The target is a CsbD-like domain-containing protein from Actinomycetes. The site is almost entirely helical, with a strip of alanine, isoleucine and leucine set among charged side chains.

Target sequence: MSTGDKIEHKAEEAEGRIKKNLGDAGDDPEMEAEGRREILAAEAKQAGDKVKDVAEDVKDKGEDMVDKMRDRNR

The binder is a nanobody, numbered sequentially along its chain, that starts as: EVQLVESGGGLVQPGGSLRLSCAASGFTSDDYINAWFRQAPGKEREGVSGIYSSIDVTYYADSVKGRFTISSDNAKNTVYLQMNSLRPEDTAVYYCARTDYDDDPYSWLEEFKYWGKGTLVTVSS

Predicted starting complex, target first:
């Protein structure tokens, strides 16, 4: 996982964390709830990105193996 | 030890401007939220604005949007609140606060742990 991906993850969560914490400490339950929903949405995106990255690695390794088998028949 | 020190409060006429500063020392993480809160006499403390220090993500309460601007100078470890077009209802003690952001999976709940002493802003004719 690159440093840029971690920064993007934190950026997507950052607004939600600001809203949630301002609402909590500032007695604004609507703002807190909005912030919590934004945090959950950002975490779901991160979980999906990790699954996608693993699937791409498996695909790439499989393609390399097939290419090596083809070279053998040449 | 961690310290937050506010400055810039005072008495100002309606329509005026003030710039609050919040100087931080003793912090070792680059990844935290700084925020301003205010509490008027007889009211609950309310959130005014927040900024994520390492990236340029900001948030403003509806009551101050377009009039207040939060910013940071990371080289000086200082967060500012520029307050323009001030109104009598902006009269309050303004507090600087900072979270302790942590990627630890066992302590994902963050909260404003660190608070300044407050600086009084009075908007009156």
């Amino acid at each position: 996982m690159s440093t840029g991906d971690k920064i993007e993850h934190k950026a997507e969560e950052a607004e939600g964390r600001i809203k949630k914490n301002l609402g909590d400490a500032g007695d604004d339950p609507e703002m807190e709830a909005e912030g919590r929903r934004e945090i959950l949405a950002a975490e779901a995106k991160q979980a999906g990105d990790k699954v996608k990255d693993v699937a791409e690695d498996v695909k790439d390794k499989g393609e390399d193996m097939v290419d090596k088998m083809r070279d053998r028949n040449r | 030890e961690v310290q937050l020190v506010e400055s810039g409060g005072g008495l100002v006429q309606p329509g005026g401007s003030l710039r609050l500063s919040c100087a931080a020392s003793g912090f070792t993480s680059d990844d935290y939220i700084n925020a301003w809160f205010r509490q008027a006499p007889g009211k609950e403390r309310e959130g005014v604005s927040g900024i994520y220090s390492s990236i340029d993500v900001t948030y403003y309460a509806d009551s101050v949007k377009g009039r207040f601007t939060i910013s940071s100078d990371n080289a000086k470890n200082t967060v500012y609140l520029q307050m323009n077009s001030l109104r009598p209802e902006d009269t309050a003690v303004y507090y600087c606060a900072r979270t302790d952001y942590d990627d630890d999976p066992y302590s994902w709940l963050e909260e404003f742990k660190y608070w300044g002493k407050g600086t009084l802003v009075t908007v009156s004719s």

Every structure and outcome here is computed rather than measured. Each mutant builds on the best design so far, the incumbent, and its edits carry forward only if it takes that place.

Initially, the binder's CDR2 lies along target A11 to L22, framework residues F37 and W115 cover target A25, and E110 in CDR3 forms a salt bridge with target R17.

The I55->L + L109->F mutant brings no predicted gain or loss, so the starting design stays. In CDR2, leucine rests on target K10, whereas isoleucine rests on target A11. In CDR3, position 109 loses its faint contact with target K20, and binder E110 loses a backbone hydrogen bond to that lysine. The edits may be individually harmless or may cancel out.

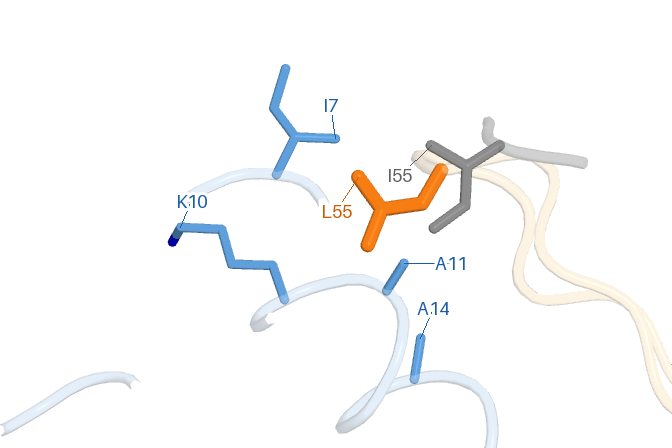
I55->L near target K10 and A11, with the old side chain gray, the new one orange and target residues blue. Each close-up shows one of several predicted models, with close polar atoms joined by dashes; some don't hold up in repeat predictions, and the text doesn't count them.

Checked in silico, D31->Y + E110->R looks like a downgrade. In the incumbent, CDR1's D31 only grazes target K10, while E110 pairs with target R17. The mutant cannot be placed reliably. Repulsion between two arginines is a plausible cause, though the edits are not separated.

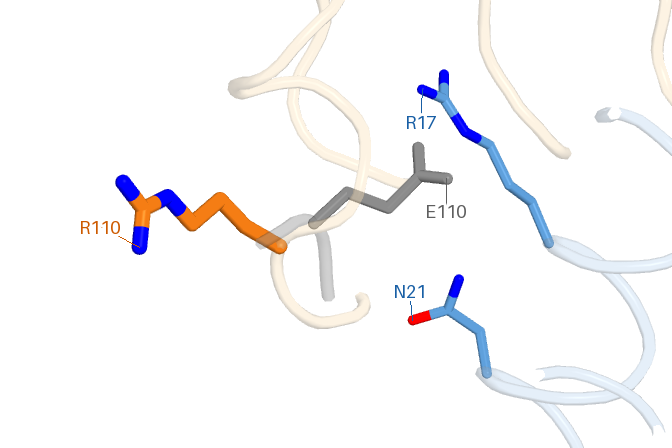
E110->R laid onto the earlier design's pose, beside target R17 and N21.

With S107->Y + E111->R, predicted affinity improves, and this mutant becomes the incumbent. In CDR3, a serine with no lasting contact gives way to a tyrosine that lies against target E13 and R17 and makes a backbone hydrogen bond to target K20. Position 111 stays peripheral, brushing target K20 and D24 as well as N21.

Elsewhere, binder D31 gains a salt bridge to target R17, binder T99 meets target N21, and binder Y106 reaches target E43. Both the added aromatic surface and a positive charge near the target's D24 could contribute.

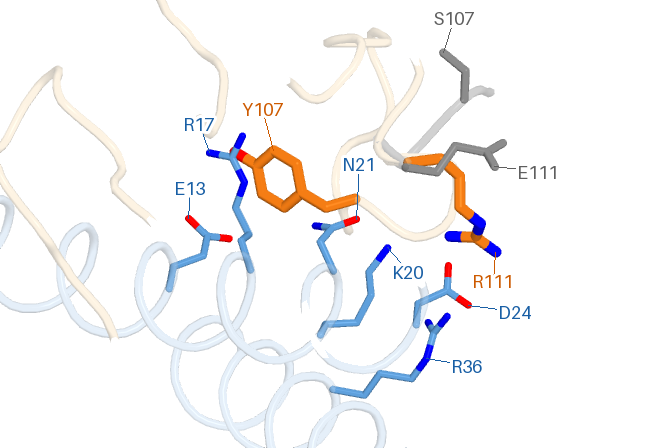
S107->Y + E111->R near target E13, R17, K20 and D24, with the old binder laid onto the new pose.

For Y52->E + D102->R, the computed verdict is a gain, and both edits carry forward. Glutamate in CDR2 keeps the tyrosine's contact with target A14 and adds a salt bridge to target R17, which now has three acidic partners. Binder Y59 picks up target E15, while binder T99 eases off target N21. Position 102 in CDR3 has no stable contact before or after, so the bridge is the more visible explanation, though not an isolated one.

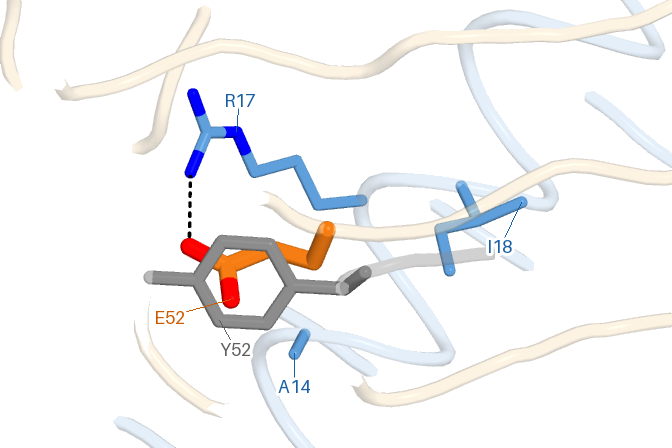
Y52->E beside target A14, R17 and I18.

The E52->Y + R111->F mutant is expected to lose affinity. The restored tyrosine touches target A14 and R17 and hydrogen-bonds to the arginine, but cannot pair with its charge. F111 only skims target N21 and gives up the slight contact with target D24. Losing either charge could matter.

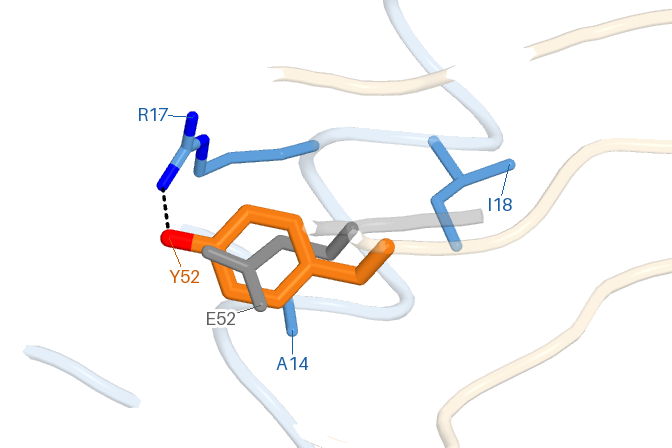
E52->Y beside target A14, R17 and I18.

The Y59->Q + Y107->L mutant is one to drop, with weaker predicted binding. Glutamine in CDR2 gains a hydrogen bond to target E15 but no longer reaches target L22. L107 keeps the contacts with target R17 and K20 but loses target E13. Binder W108 newly meets target L40, which apparently cannot make up for two missing rings.

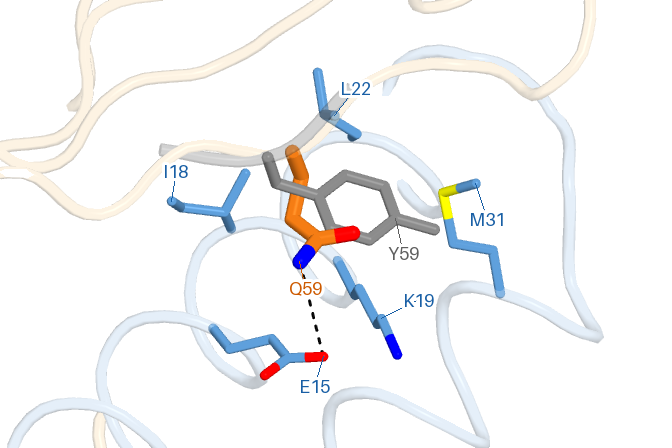
Y59->Q among target E15, I18, K19 and L22.

In silico, Y59->F looks like a wash, and tyrosine stays. Phenylalanine still covers target I18, K19 and L22, trading target E15 for M31. This suggests that the ring matters more than the hydroxyl on this largely nonpolar patch.

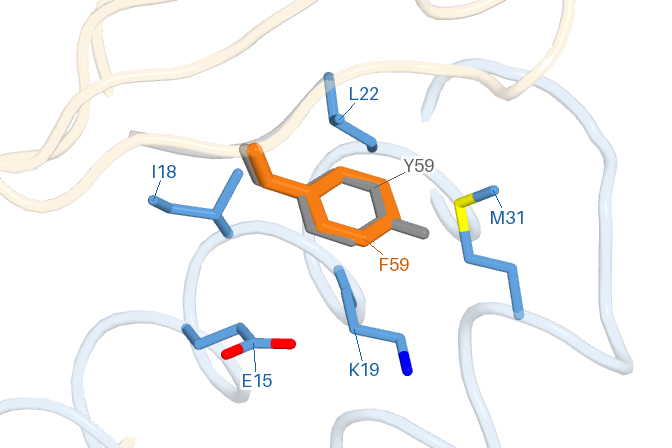
Y59->F among target E15, I18, K19, L22 and M31.

With Y32->K + E110->R, predicted affinity falls far below the incumbent's. Y32 in CDR1 has only marginal contact with target R17, whereas E110 forms a salt bridge with it and hydrogen bonds with target K20 and N21. No dependable pose emerges, but adding two positive charges near an arginine while removing its partner is likely unfavorable.

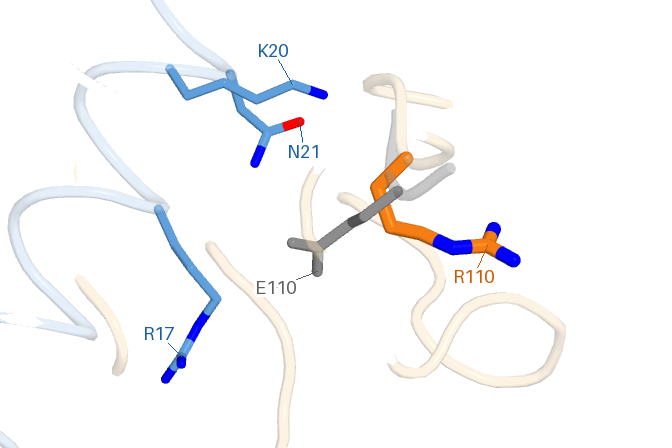
E110->R beside target R17, K20 and N21.

The computed verdict on E52->G is a large loss. Glycine gives up both the packing against target A14 and the bridge to target R17, and merely grazes target I18. Binder Y106 also leaves target E43, although binder Y107 gains target I39. This single edit shows that position 52 matters, perhaps through charge, filled space and backbone stiffness together.

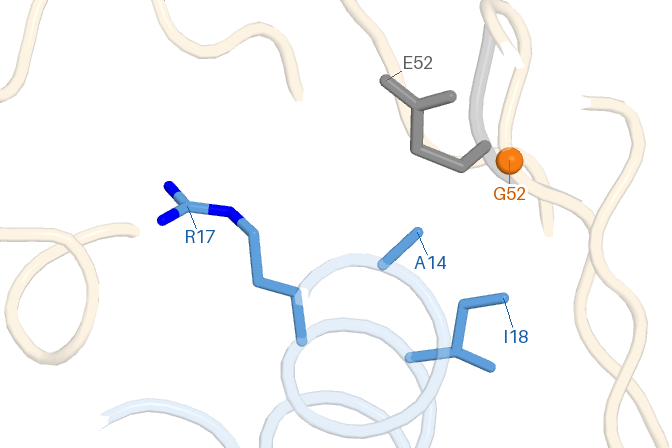
E52->G beside target A14, R17 and I18.

The Y59->L + F112->W mutant is predicted to lose much of its affinity. In the incumbent, Y59 spans target E15, I18, K19 and L22, and CDR3's F112 sits on target N21 and L22. Leucine may cover too little, or tryptophan may crowd its neighbors, but the mutant's placement is too uncertain to tell.

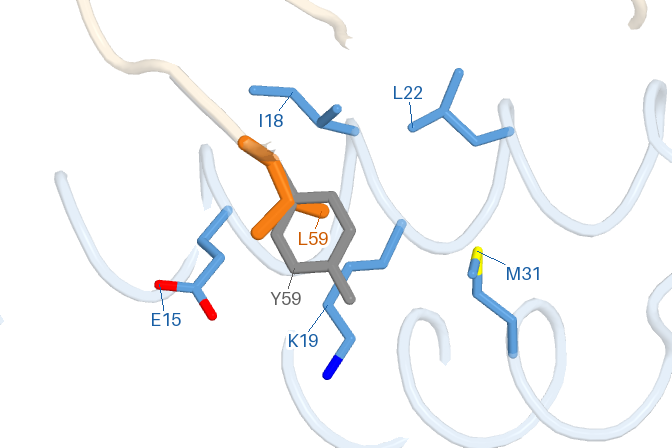
Y59->L laid onto the earlier design's pose, near target I18, K19 and L22.

The Y32->D + E110->T mutant is dropped, as it is modelled to bind far worse. D32 loses the tyrosine's light touch on target R17. T110 keeps the backbone bond to target K20 and touches target N21, but cannot form the salt bridge. Binder D31 and Y106 lose contacts too, while binder W108 gains some. An acid at 32 apparently cannot stand in for one at 110.

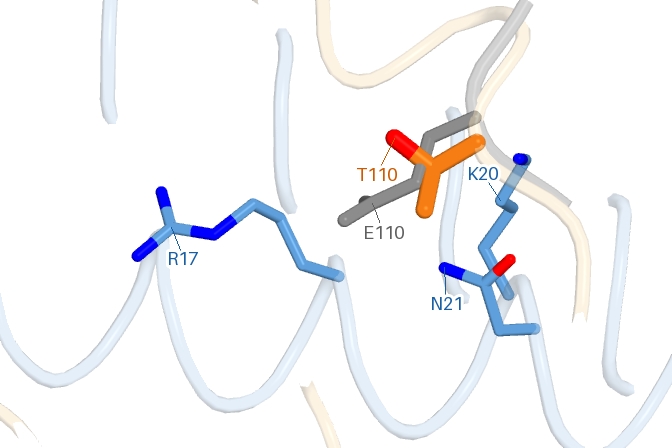
E110->T beside target R17, K20 and N21.

Checked computationally, G50->D + Y106->I looks like a steep downgrade. G50 in CDR2 lies close to target I18 and L22, and Y106 in CDR3 rests on target L40 and E43. The mutant has no trustworthy pose, so burying a charge beside nonpolar residues and losing the ring's reach both remain possible causes.

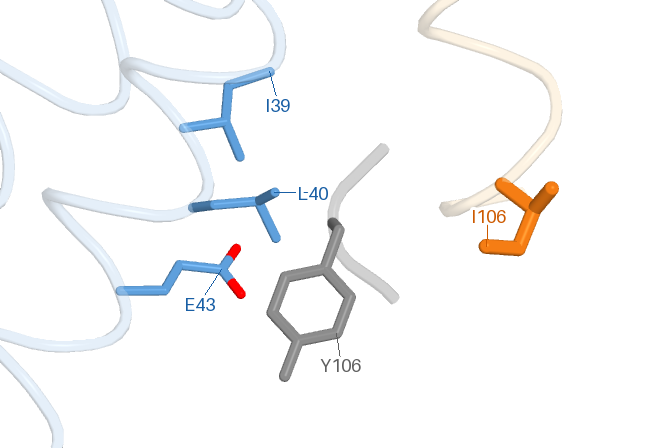
Y106->I laid onto the earlier design's pose, near target I39, L40 and E43.

With I55->L, predicted affinity improves, giving a new incumbent. Both side chains lie against target K10 and A11, so the contacts do not explain the gain. The same edit was neutral alongside L109->F in the starting design, a reminder that companion edits and background can change a result.

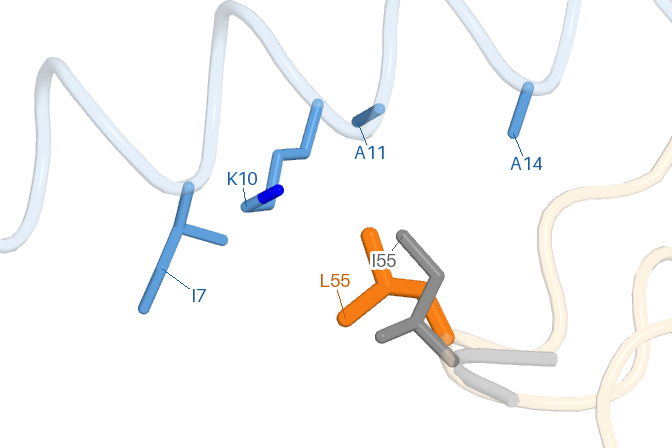
I55->L near target I7, K10, A11 and A14.

For F112->S, the predicted verdict is a large loss. The ring covers target N21 and L22, while serine holds no lasting contact. Binder D31 and E52 also lose their bridges to target R17, suggesting that the phenylalanine helps seat the whole interface.

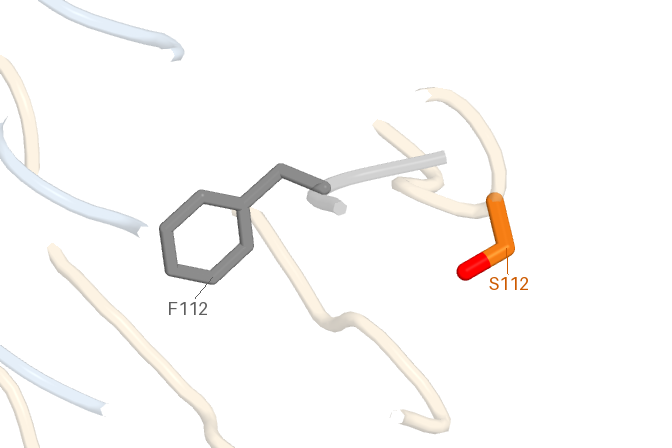
F112->S, with the old binder laid onto the new pose.

The Y32->K + R111->T mutant is expected to keep about the incumbent's affinity and is not adopted. Both positions remain marginal, 32 near target R17 and 111 near target N21 and D24. Binder D31 swaps its salt bridge to target R17 for a backbone hydrogen bond, and binder E52 loses its bridge too, so these two charge pairs seem not to be indispensable. The tolerance of K32 here also points to E110->R as the likelier problem in their earlier pairing.

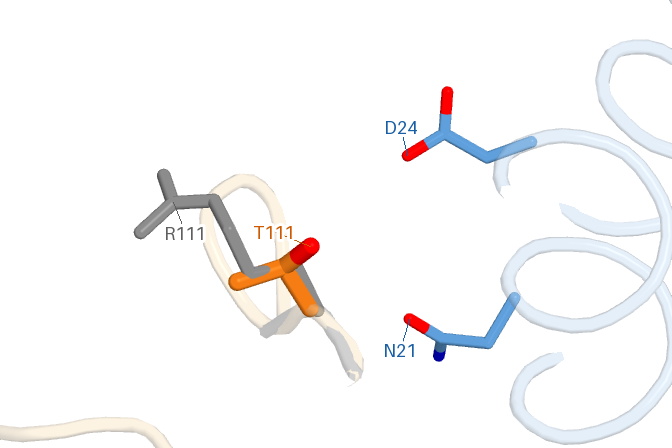
R111->T beside target N21 and D24.

The Y59->F + T99->V mutant is dropped, with far weaker predicted binding. F59 retains all of the tyrosine's contacts, while V99 in CDR3 loses a faint one with target N21. Binder E110 loses its hydrogen bond to that asparagine, and binder Y106 and Y107 shed some packing. Since Y59->F alone was neutral earlier, suspicion falls on valine, which may unsettle the loop.

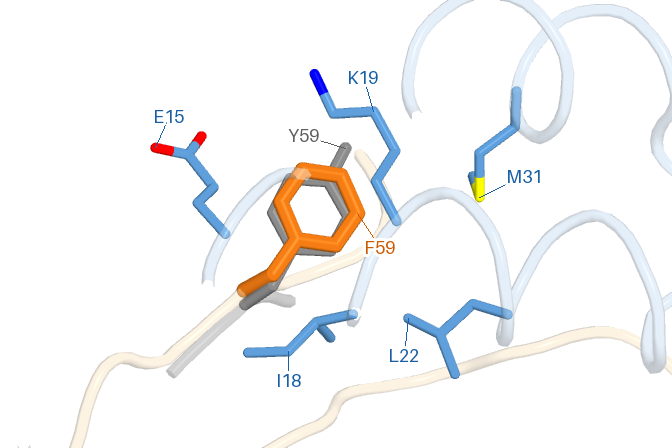
Y59->F among target E15, I18, K19, L22 and M31.

In silico, E110->L looks like a major downgrade. Leucine preserves the backbone bond to target K20 but forfeits the bridge to target R17 and the hydrogen bond to target N21. Binder D31 and Y106 lose contacts as well, despite new packing by binder V57 and Y101. Together with the arginine and threonine mutants, this argues that the carboxylate is what counts.

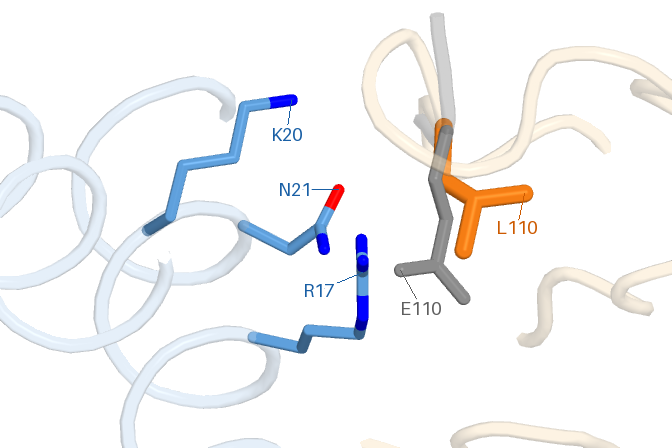
E110->L beside target R17, K20 and N21.

With T99->V + R111->E, predicted affinity is greatly diminished. Both positions keep their slight contacts, yet binder D31 and E52 lose their bridges to target R17, and binder Y106 leaves target L40. The local contacts offer little explanation. Valine is again suspect, and glutamate may be repelled by target D24.

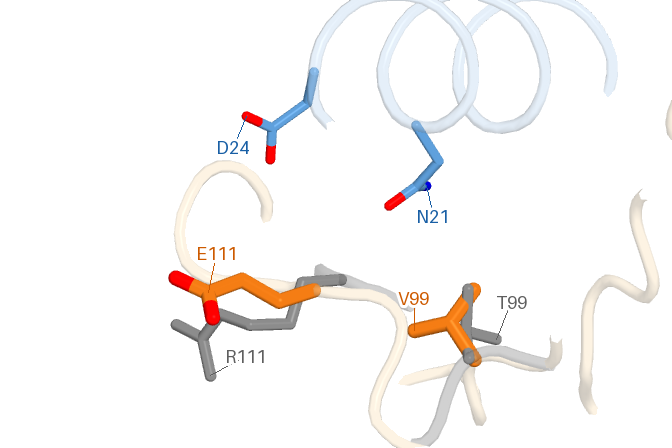
T99->V + R111->E beside target N21 and D24.

The best design carries Y52->E + I55->L + D102->R + S107->Y + E111->R. It is predicted to bind far better than the start, with moderate confidence in the modelled interface.

Final sequence: EVQLVESGGGLVQPGGSLRLSCAASGFTSDDYINAWFRQAPGKEREGVSGIESSLDVTYYADSVKGRFTISSDNAKNTVYLQMNSLRPEDTAVYYCARTDYRDDPYYWLERFKYWGKGTLVTVSS

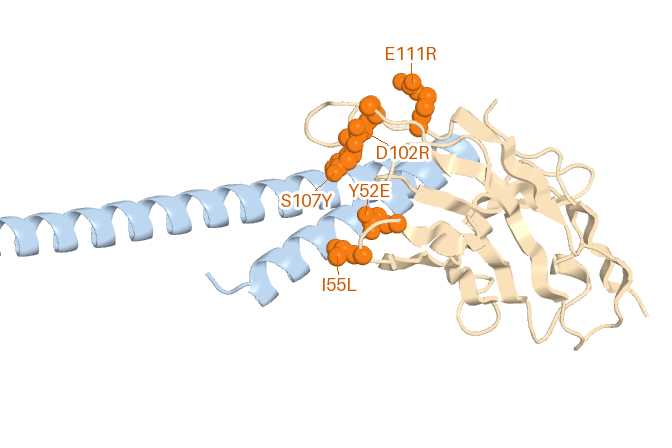
The final complex, with the target pale blue, the binder pale orange and side chains that differ from the start as orange spheres.

The predictions favor a binder that surrounds target R17 with acids and covers the neighboring helical surface with aromatic rings. Glutamate at binder 110 is the clearest preference, supported by E52 and D31. On the nonpolar side, they favor tyrosine or phenylalanine at 59, phenylalanine at 112 and leucine at 55, with framework F37 and W115 covering target A25. Binder Y106 and Y107 extend the interface, although neither is tested alone.

The predictions disfavor removing the acid at 110 or shrinking 52 to glycine or 112 to serine. Paired edits also caution against valine at 99, aspartate at 50 and nonaromatic residues at 59, 106 and 107.